# Mutating a nanobody against Basidiobolus meristosporus oxidation resistance protein 1

The nanobody covers a surface of strands and loops on oxidation resistance protein 1 from Basidiobolus meristosporus CBS 931.73, where aromatic and aliphatic side chains lie among charged residues and glycine-containing turns.

Target sequence: MKLRTRIPRARRLEPSWKLLYSLDQHGASIHTMYENSRDHQGPVVLAIKDSGSVIFGAYLTEPFQPHPGFYGNGESFLWKLANPDDVEPEIKVYPRSGENEYYMLSDLSFIAVGSSNGKFGLWLDSQFEEGVTSRCSTFDNEPLTTPKFSCVELEVWGISN

Starting nanobody: EVQLVESGGGLVQAGGFLRLSCELRGSISSTSYLAWFRQAPGKEREFVAGMLGVTFYSEFVKGRFTISRDNAKSTVYLQMSSLKPEDTAIYFCARGDRPFDLNDPSDYDYWGRGTQVTVSS

Backbone model:
């Protein structure tokens, strides 16, 4: 619940938000996240808080599912909260750059968003314990937090249009 | 416990082809990503090709080399074609558990001993 209130207001003015998966509520399992997301049709928001209290994530046009290659589309973006201690923190958004189409990649062992030159914009292991973030050509993003990070809160929200 | 054993190296003429194999041995709780690196005399190891759900290639080998895996045989392959003298190197198989930078050898926890590939003109 807390991470949702930090997401860009434009998305909160649109249709309803449904919590599909929460690390706190459903336990640390990529399988549970896939099961909980399976029937959702429409965009999802991935929201993460790391051990340094940095809040960041992705807007994706479909849920994560095991898939044999990259998927998703160019309406996806990475985001992070700037100045998270402020009363109204700013959201920095990294939309597609147009350099490649590597939006989503996921299987039974990880999820990832954005990729180039052997690096991922955002990557998380199957227990959502450890992650990495780097610059990548997909979104021309900065690392969203420290390049290697520990995940302490994670939520996946389904957006109904 | 974990061992990577390369084979398939040798001497080949320029324009030729070669297939390297890497057998994955030992108890491996999960494999996040697999890669081939190469090292020419006096040079640092450099990334050649890797796989993590999908395949990645260095610019020097893209379109000429193909990485693949046979899970039933616990084996990773590097199919090399259109070989050039500058491809001459010791080729190493590597495995890592967390993909920070697939091009960086320090991200890989397990290494084979390497197999020599020599390409004559």
């Amino acid at each position: 619940m807390k991470l949702r209130t930090r997401i860009p207001r434009a998305r909160r003015l649109e249709p309803s938000w449904k919590l599909l998966y929460s690390l706190d509520q459903h336990g640390a399992s990529i399988h549970t996240m896939y099961e909980n997301s399976r029937d959702h049709q429409g965009p999802v928001v991935l929201a993460i808080k790391d051990s340094g209290s940095v809040i960041f994530g992705a807007y994706l046009t479909e849920p994560f599912q095991p898939h044999p290659g990259f998927y998703g589309n160019g309406e996806s973006f990475l985001w992070k909260l700037a100045n998270p201690d402020d009363v109204e923190p700013e959201i920095k958004v990294y939309p597609r750059s147009g350099e490649n189409e590597y939006y989503m990649l996921s299987d039974l062992s990880f999820i990832a968003v954005g990729s180039s030159n052997g690096k991922f914009g955002l990557w998380l292991d199957s227990q959502f314990e450890e992650g990495v973030t780097s610059r990548c050509s997909t979104f021309d993003n900065e690392p969203l937090t420290t390049p290697k990070f520990s995940c302490v809160e994670l939520e996946v929200w389904g957006i109904s249009n | 416990e974990v061992q990577l054993v390369e084979s398939g190296g040798g001497l080949v003429q320029a324009g030729g082809f070669l297939r390297l194999s890497c057998e994955l041995r030992g108890s491996i709780s999960s494999t996040s990503y697999l890669a081939w690196f190469r090292q020419a005399p006096g040079k640092e190891r450099e990334f050649v090709a890797g796989m993590l759900g999908v395949t990645f290639y260095s610019e020097f080998v893209k379109g000429r080399f193909t990485i693949s895996r046979d899970n039933a045989k616990s084996t990773v392959y590097l199919q090399m074609s259109s070989l050039k003298p500058e491809d001459t190197a010791i080729y190493f198989c590597a495995r890592g558990d967390r993909p920070f930078d697939l091009n960086d050898p320090s991200d890989y926890d397990y290494w084979g001993r390497g197999t020599q590939v020599t390409v004559s003109s």

Residues are numbered sequentially along each chain, without an antibody numbering scheme. All structures and effects described here come from computational prediction, not measurement. Each round mutates the incumbent, the best design so far, and is compared with it.

## Round 1: F100->G

The binder's F100, in CDR3, rests against target V132, P147 and K148. With glycine there, the design is predicted to bind more weakly and is set aside. G100 holds no lasting contact, so the loss of the ring's nonpolar surface is a likely cause. Elsewhere, binder F56 gains contact with target G118, and binder V54 leaves target G69.

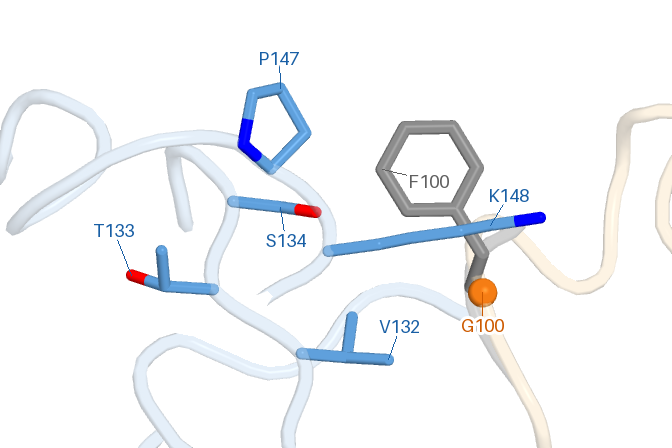
F100->G near target V132, P147 and K148, with the old side chain gray, the new one orange and target residues blue. Only one of the repeated predictions is pictured each time, with dashes for its possible hydrogen bonds; the text goes by what most predictions agree on, which may be fewer bonds.

## Round 2: R98->I

R98, also in CDR3, lies against target W123, E130, V132 and K148, and forms a salt bridge with E130. Predicted affinity increases with isoleucine, and this design becomes the incumbent. I98 retains only a packing contact with E130, so the contacts do not explain the gain. An exposed salt bridge can be worth little, and a compact, branched residue may steady the loop.

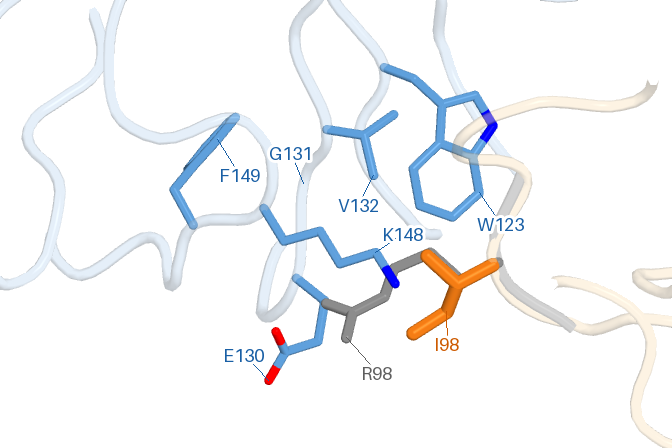
R98->I with target W123, E130, V132 and K148.

## Round 3: F100->G

The same glycine mutation now enters the I98 design, where F100 still meets target V132, P147 and K148. Predicted binding is much weaker, and F100 stays. G100 only grazes target G118. Binder F56 again gains contact with G118, while binder L102 loses its backbone hydrogen bond to that residue. This suggests that the phenylalanine helps position the neighboring stretch of CDR3.

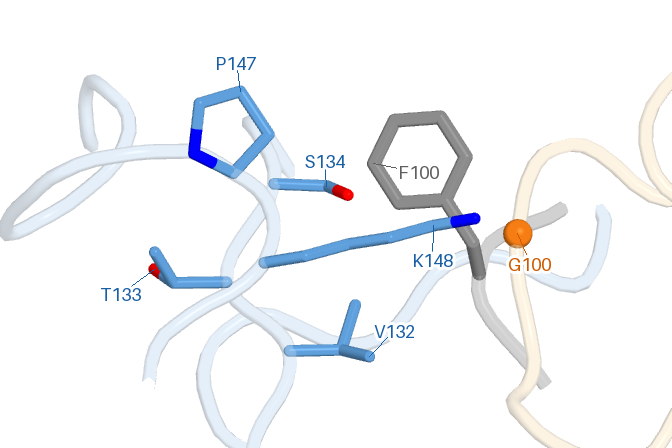
F100->G in the I98 design, near target V132, P147 and K148.

## Round 4: F100->D

Aspartate replaces the ring that spans target V132, P147 and K148. The mutation is expected to hurt and is not kept. D100 touches only K148 and forms no salt bridge with it. Taken with the glycine results, this implies that the site rewards nonpolar bulk more than a charge opposite to the lysine's.

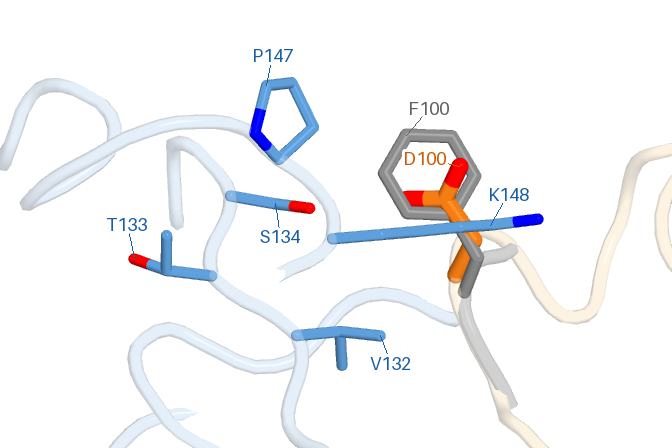
F100->D beside target V132, P147 and K148.

## Round 5: P99->L

The binder's P99 sits in CDR3 against the rings of target F120 and W123. Leucine is predicted to be severely damaging, so the incumbent stands. The variant cannot be placed reliably on the target, leaving no contacts to interpret. Leucine is also nonpolar, so proline's compact shape or its restraint of the backbone may be what matters.

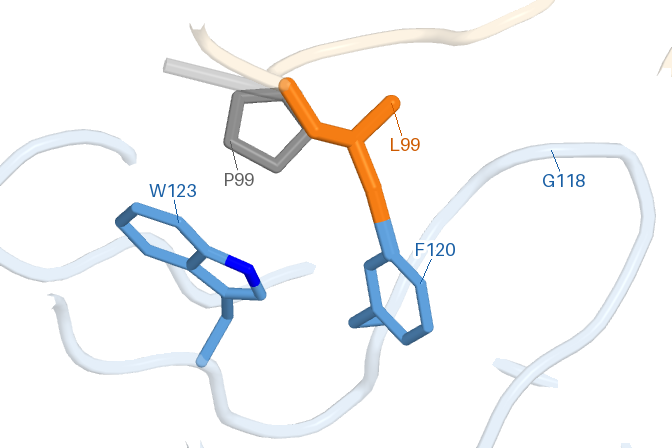
P99->L with target G118, F120 and W123.

## Round 6: G53->N

G53, in CDR2, makes only faint contact with target G69, D107 and F110. Asparagine is predicted to be tolerated, with essentially no change, and is not carried forward. N53 hydrogen-bonds to the backbone of target H67 and S106 and lies against target L105, D107 and F110. The cost of stripping water from an amide, or of losing glycine's backbone freedom, may offset these additions.

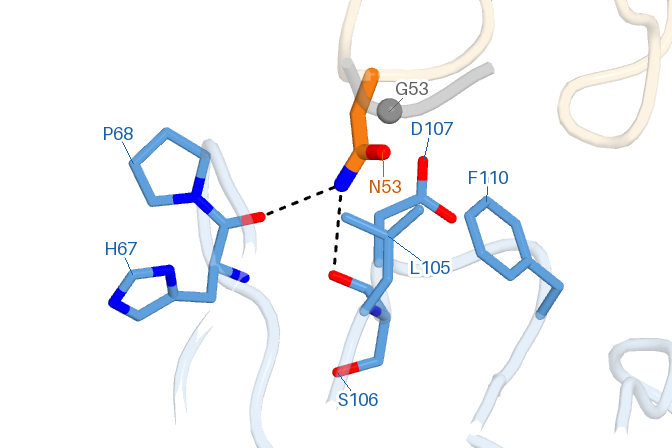
G53->N among target H67, L105, S106, D107 and F110.

## Round 7: L52->R

L52, in CDR2, nestles against target F110 and F120. The arginine variant is predicted to bind far more weakly and is dropped. Its position on the target is uncertain, but a long, charged side chain plausibly fits poorly where leucine meets these phenylalanines.

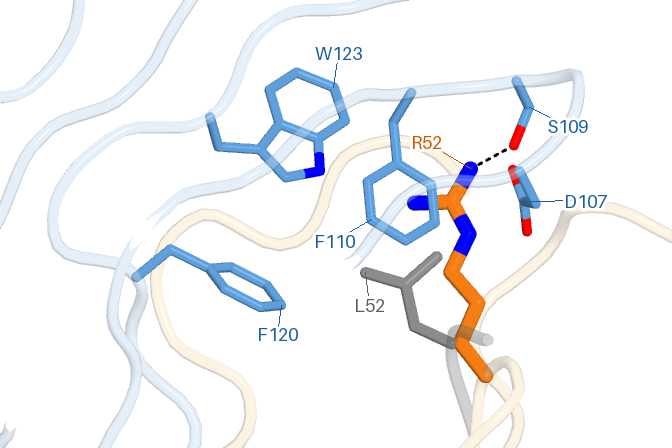
L52->R near target D107, F110, F120 and W123.

## Round 8: P99->F

Phenylalanine takes the place of the proline that touches target F120 and W123. Predicted affinity decreases sharply, and proline is retained. No dependable arrangement of the complex emerges. Aromatic rings often pair well, but this one may lack the room.

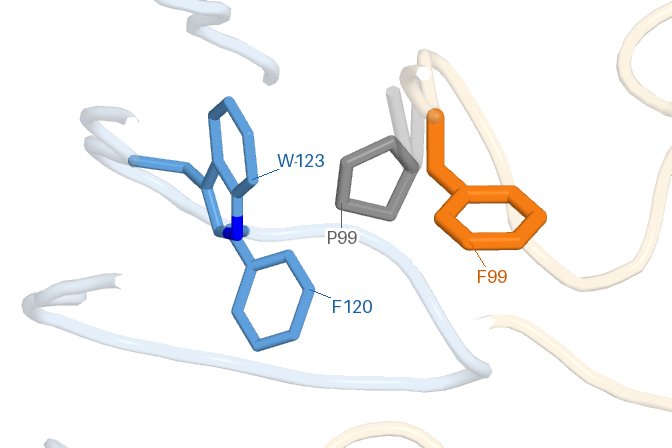
P99->F beside target F120 and W123.

## Round 9: P99->I

This mutation offers target F120 and W123 a beta-branched side chain in place of proline's ring. It is expected to hurt badly, and the incumbent is unchanged. The modelled complex is again unreliable. Branching restricts the backbone, but apparently cannot substitute for proline's geometry.

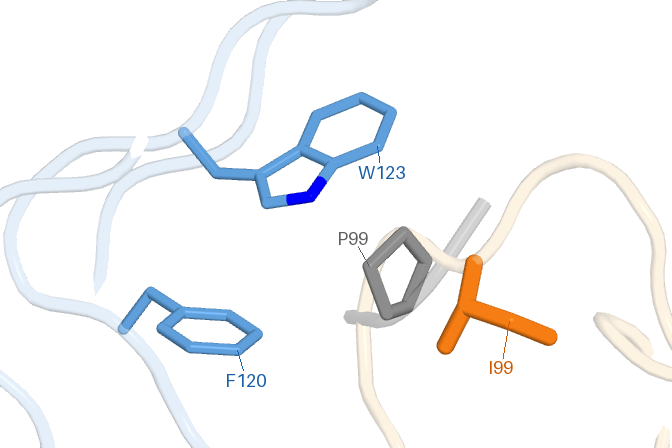
P99->I beside target F120 and W123.

## Round 10: L52->W

Tryptophan replaces the leucine in contact with target F110 and F120. Predicted binding is far weaker, so L52 remains. The prediction does not settle on a binding mode. Arginine and tryptophan differ chemically but are both larger than leucine, making limited space a reasonable shared explanation.

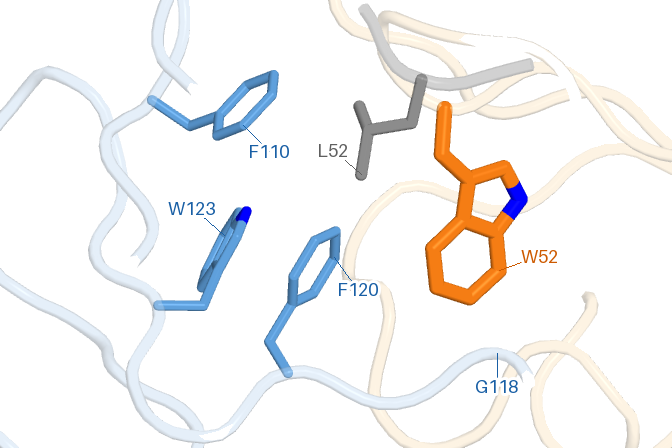
L52->W with target F110, G118, F120 and W123.

## Round 11: P99->Y

Tyrosine brings a ring and a hydroxyl to the position where proline meets target F120 and W123. The change is predicted to be highly damaging and is discarded. With no trustworthy placement, its contacts are unknown, though the result echoes that of phenylalanine.

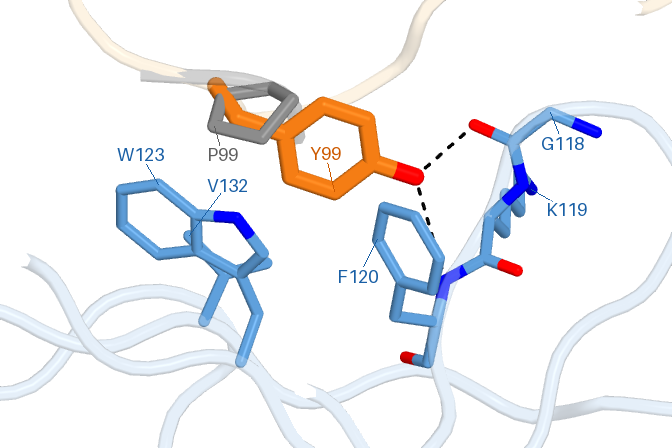
P99->Y near target K119, F120, W123 and V132.

## Round 12: P99->W

The largest side chain now replaces proline against target F120 and W123. This design is predicted to bind much more weakly and is not kept. It too lacks a well-defined position. All the replacements so far add bulk and free the backbone, so the two possible causes cannot be separated.

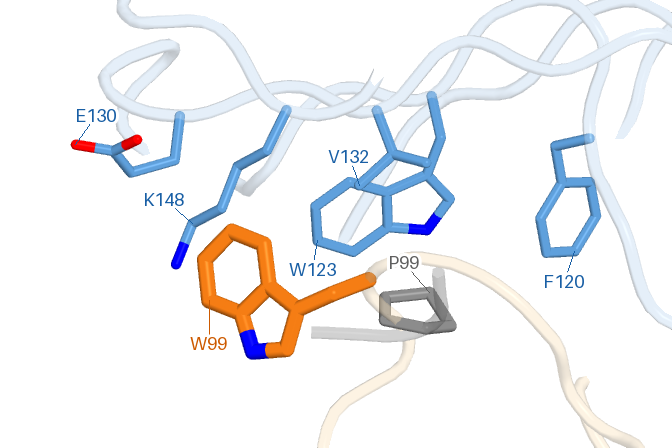
P99->W near target F120, W123, E130 and V132.

## Round 13: S30->H

The binder's S30, in CDR1, just brushes target S109. With histidine, the design is predicted to bind more tightly and becomes the incumbent. H30 likewise only brushes S109, so direct contacts do not account for the improvement. An effect on the shape or placement of CDR1 is possible.

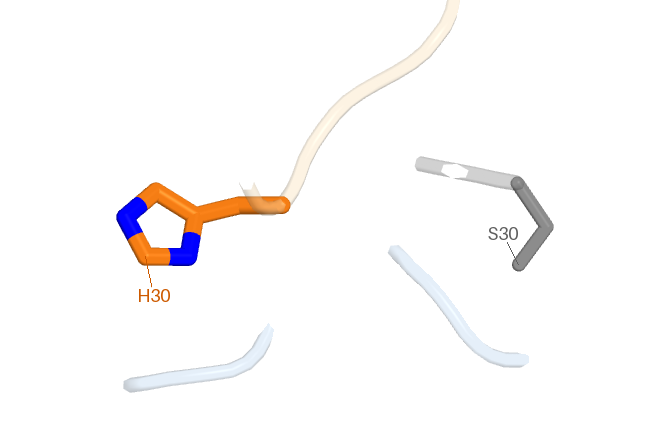
S30->H, with the old binder laid onto the new pose and no target residue close enough to be drawn.

## Round 14: D107->W

The binder's D107, in CDR3, forms a salt bridge with target K148 in the starting design but only grazes it in the incumbent. Predicted affinity decreases with tryptophan, and aspartate stays. W107 finds no persistent partner on the target. The mutation may forfeit a loose attraction to the lysine or disturb the loop.

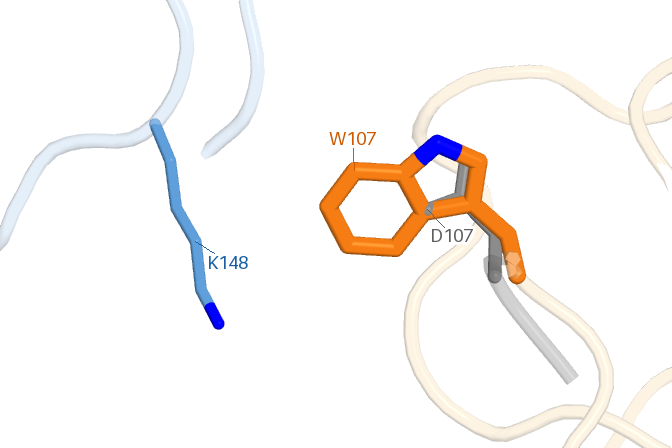
Binder D107->W near target K148.

## Round 15: I98->L

In the incumbent, I98 lightly touches target W123, E130 and V132. Its isomer leucine is expected to hurt and is not adopted. L98 makes fuller contact, with W123, V132 and K148, much as arginine does. Isoleucine outperforms both, which suggests that its branching near the backbone matters more than reach.

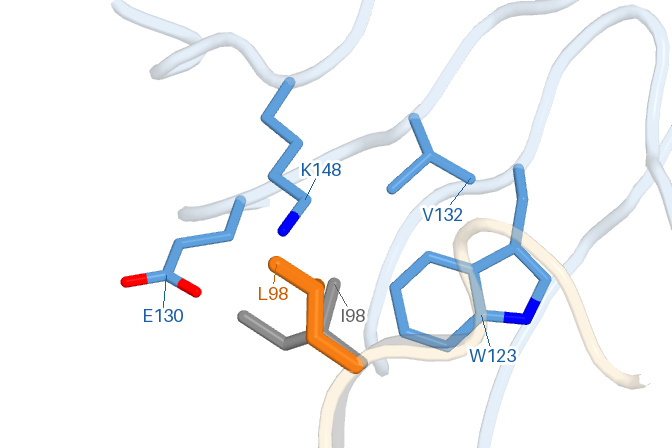
I98->L with target W123, E130, V132 and K148.

## Round 16: N103->Y

N103, in CDR3, hydrogen-bonds to the backbone of target N117. Tyrosine is predicted to be advantageous and enters the incumbent. Y103 gives up that bond and lies against target N117 and G118. Glycine leaves the backbone exposed, and a flat ring probably covers it better than a small amide can.

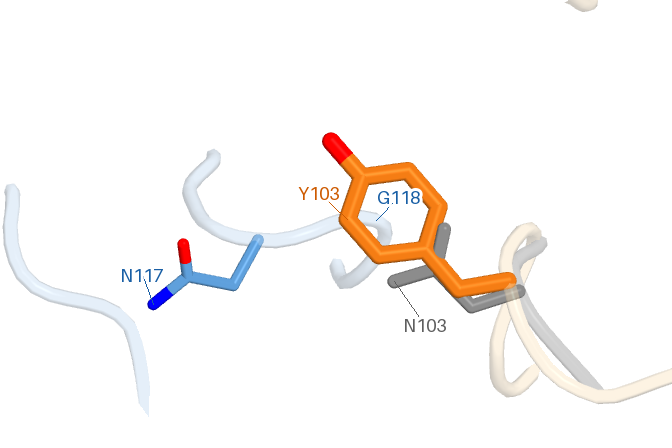
N103->Y beside target N117 and G118.

## Round 17: Y103->Q

Glutamine replaces the tyrosine resting on target N117 and G118. Predicted binding is much weaker, and Y103 is retained. Q103 makes only marginal contact with these residues and does not recover asparagine's hydrogen bond, supporting the inference that this loop suits a broad ring.

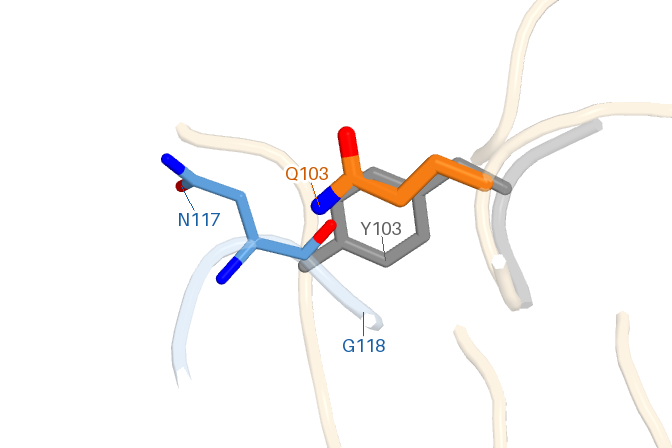
Y103->Q beside target N117 and G118.

## The final design

The best design carries S30->H + R98->I + N103->Y and is predicted to bind far more tightly than the starting nanobody, although confidence in its modelled interface is moderate.

Final nanobody: EVQLVESGGGLVQAGGFLRLSCELRGSISHTSYLAWFRQAPGKEREFVAGMLGVTFYSEFVKGRFTISRDNAKSTVYLQMSSLKPEDTAIYFCARGDIPFDLYDPSDYDYWGRGTQVTVSS

In this complex, binder H30 has a backbone-mediated hydrogen bond with target S109, and binder T31 contacts target W123 and D125.

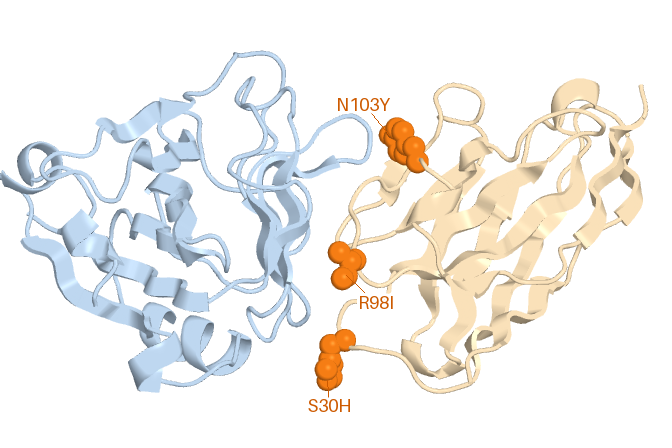
The final complex, with the target pale blue, the binder pale orange and the side chains that differ from the start as orange spheres.

## What the predictions favor for this target

The modelled interface centers on the target's aromatic patch of F110, F120 and W123. There the predictions favor compact nonpolar binder residues, leucine at 52 and proline at 99. Every larger replacement tried is predicted to be severely damaging, although smaller ones are untested.

On the flanks, they favor aromatic binder residues: phenylalanine at 100 against target P147 and K148, and tyrosine at 103 over target N117 and G118. Isoleucine at 98 and histidine at 30 are also preferred, for reasons the contacts leave open.

Other contacts are present in both the starting and final designs but are not tested by mutation. Binder V54 meets target G69, F70 and L105, binder D101 forms a salt bridge with target K119, and binder L102 shares a backbone hydrogen bond with target G118.

The predictions argue against added bulk at binder positions 52 and 99, glycine or aspartate at 100, glutamine at 103 and tryptophan at 107. Extra contacts alone, as with N53 and L98, do not bring stronger predicted binding.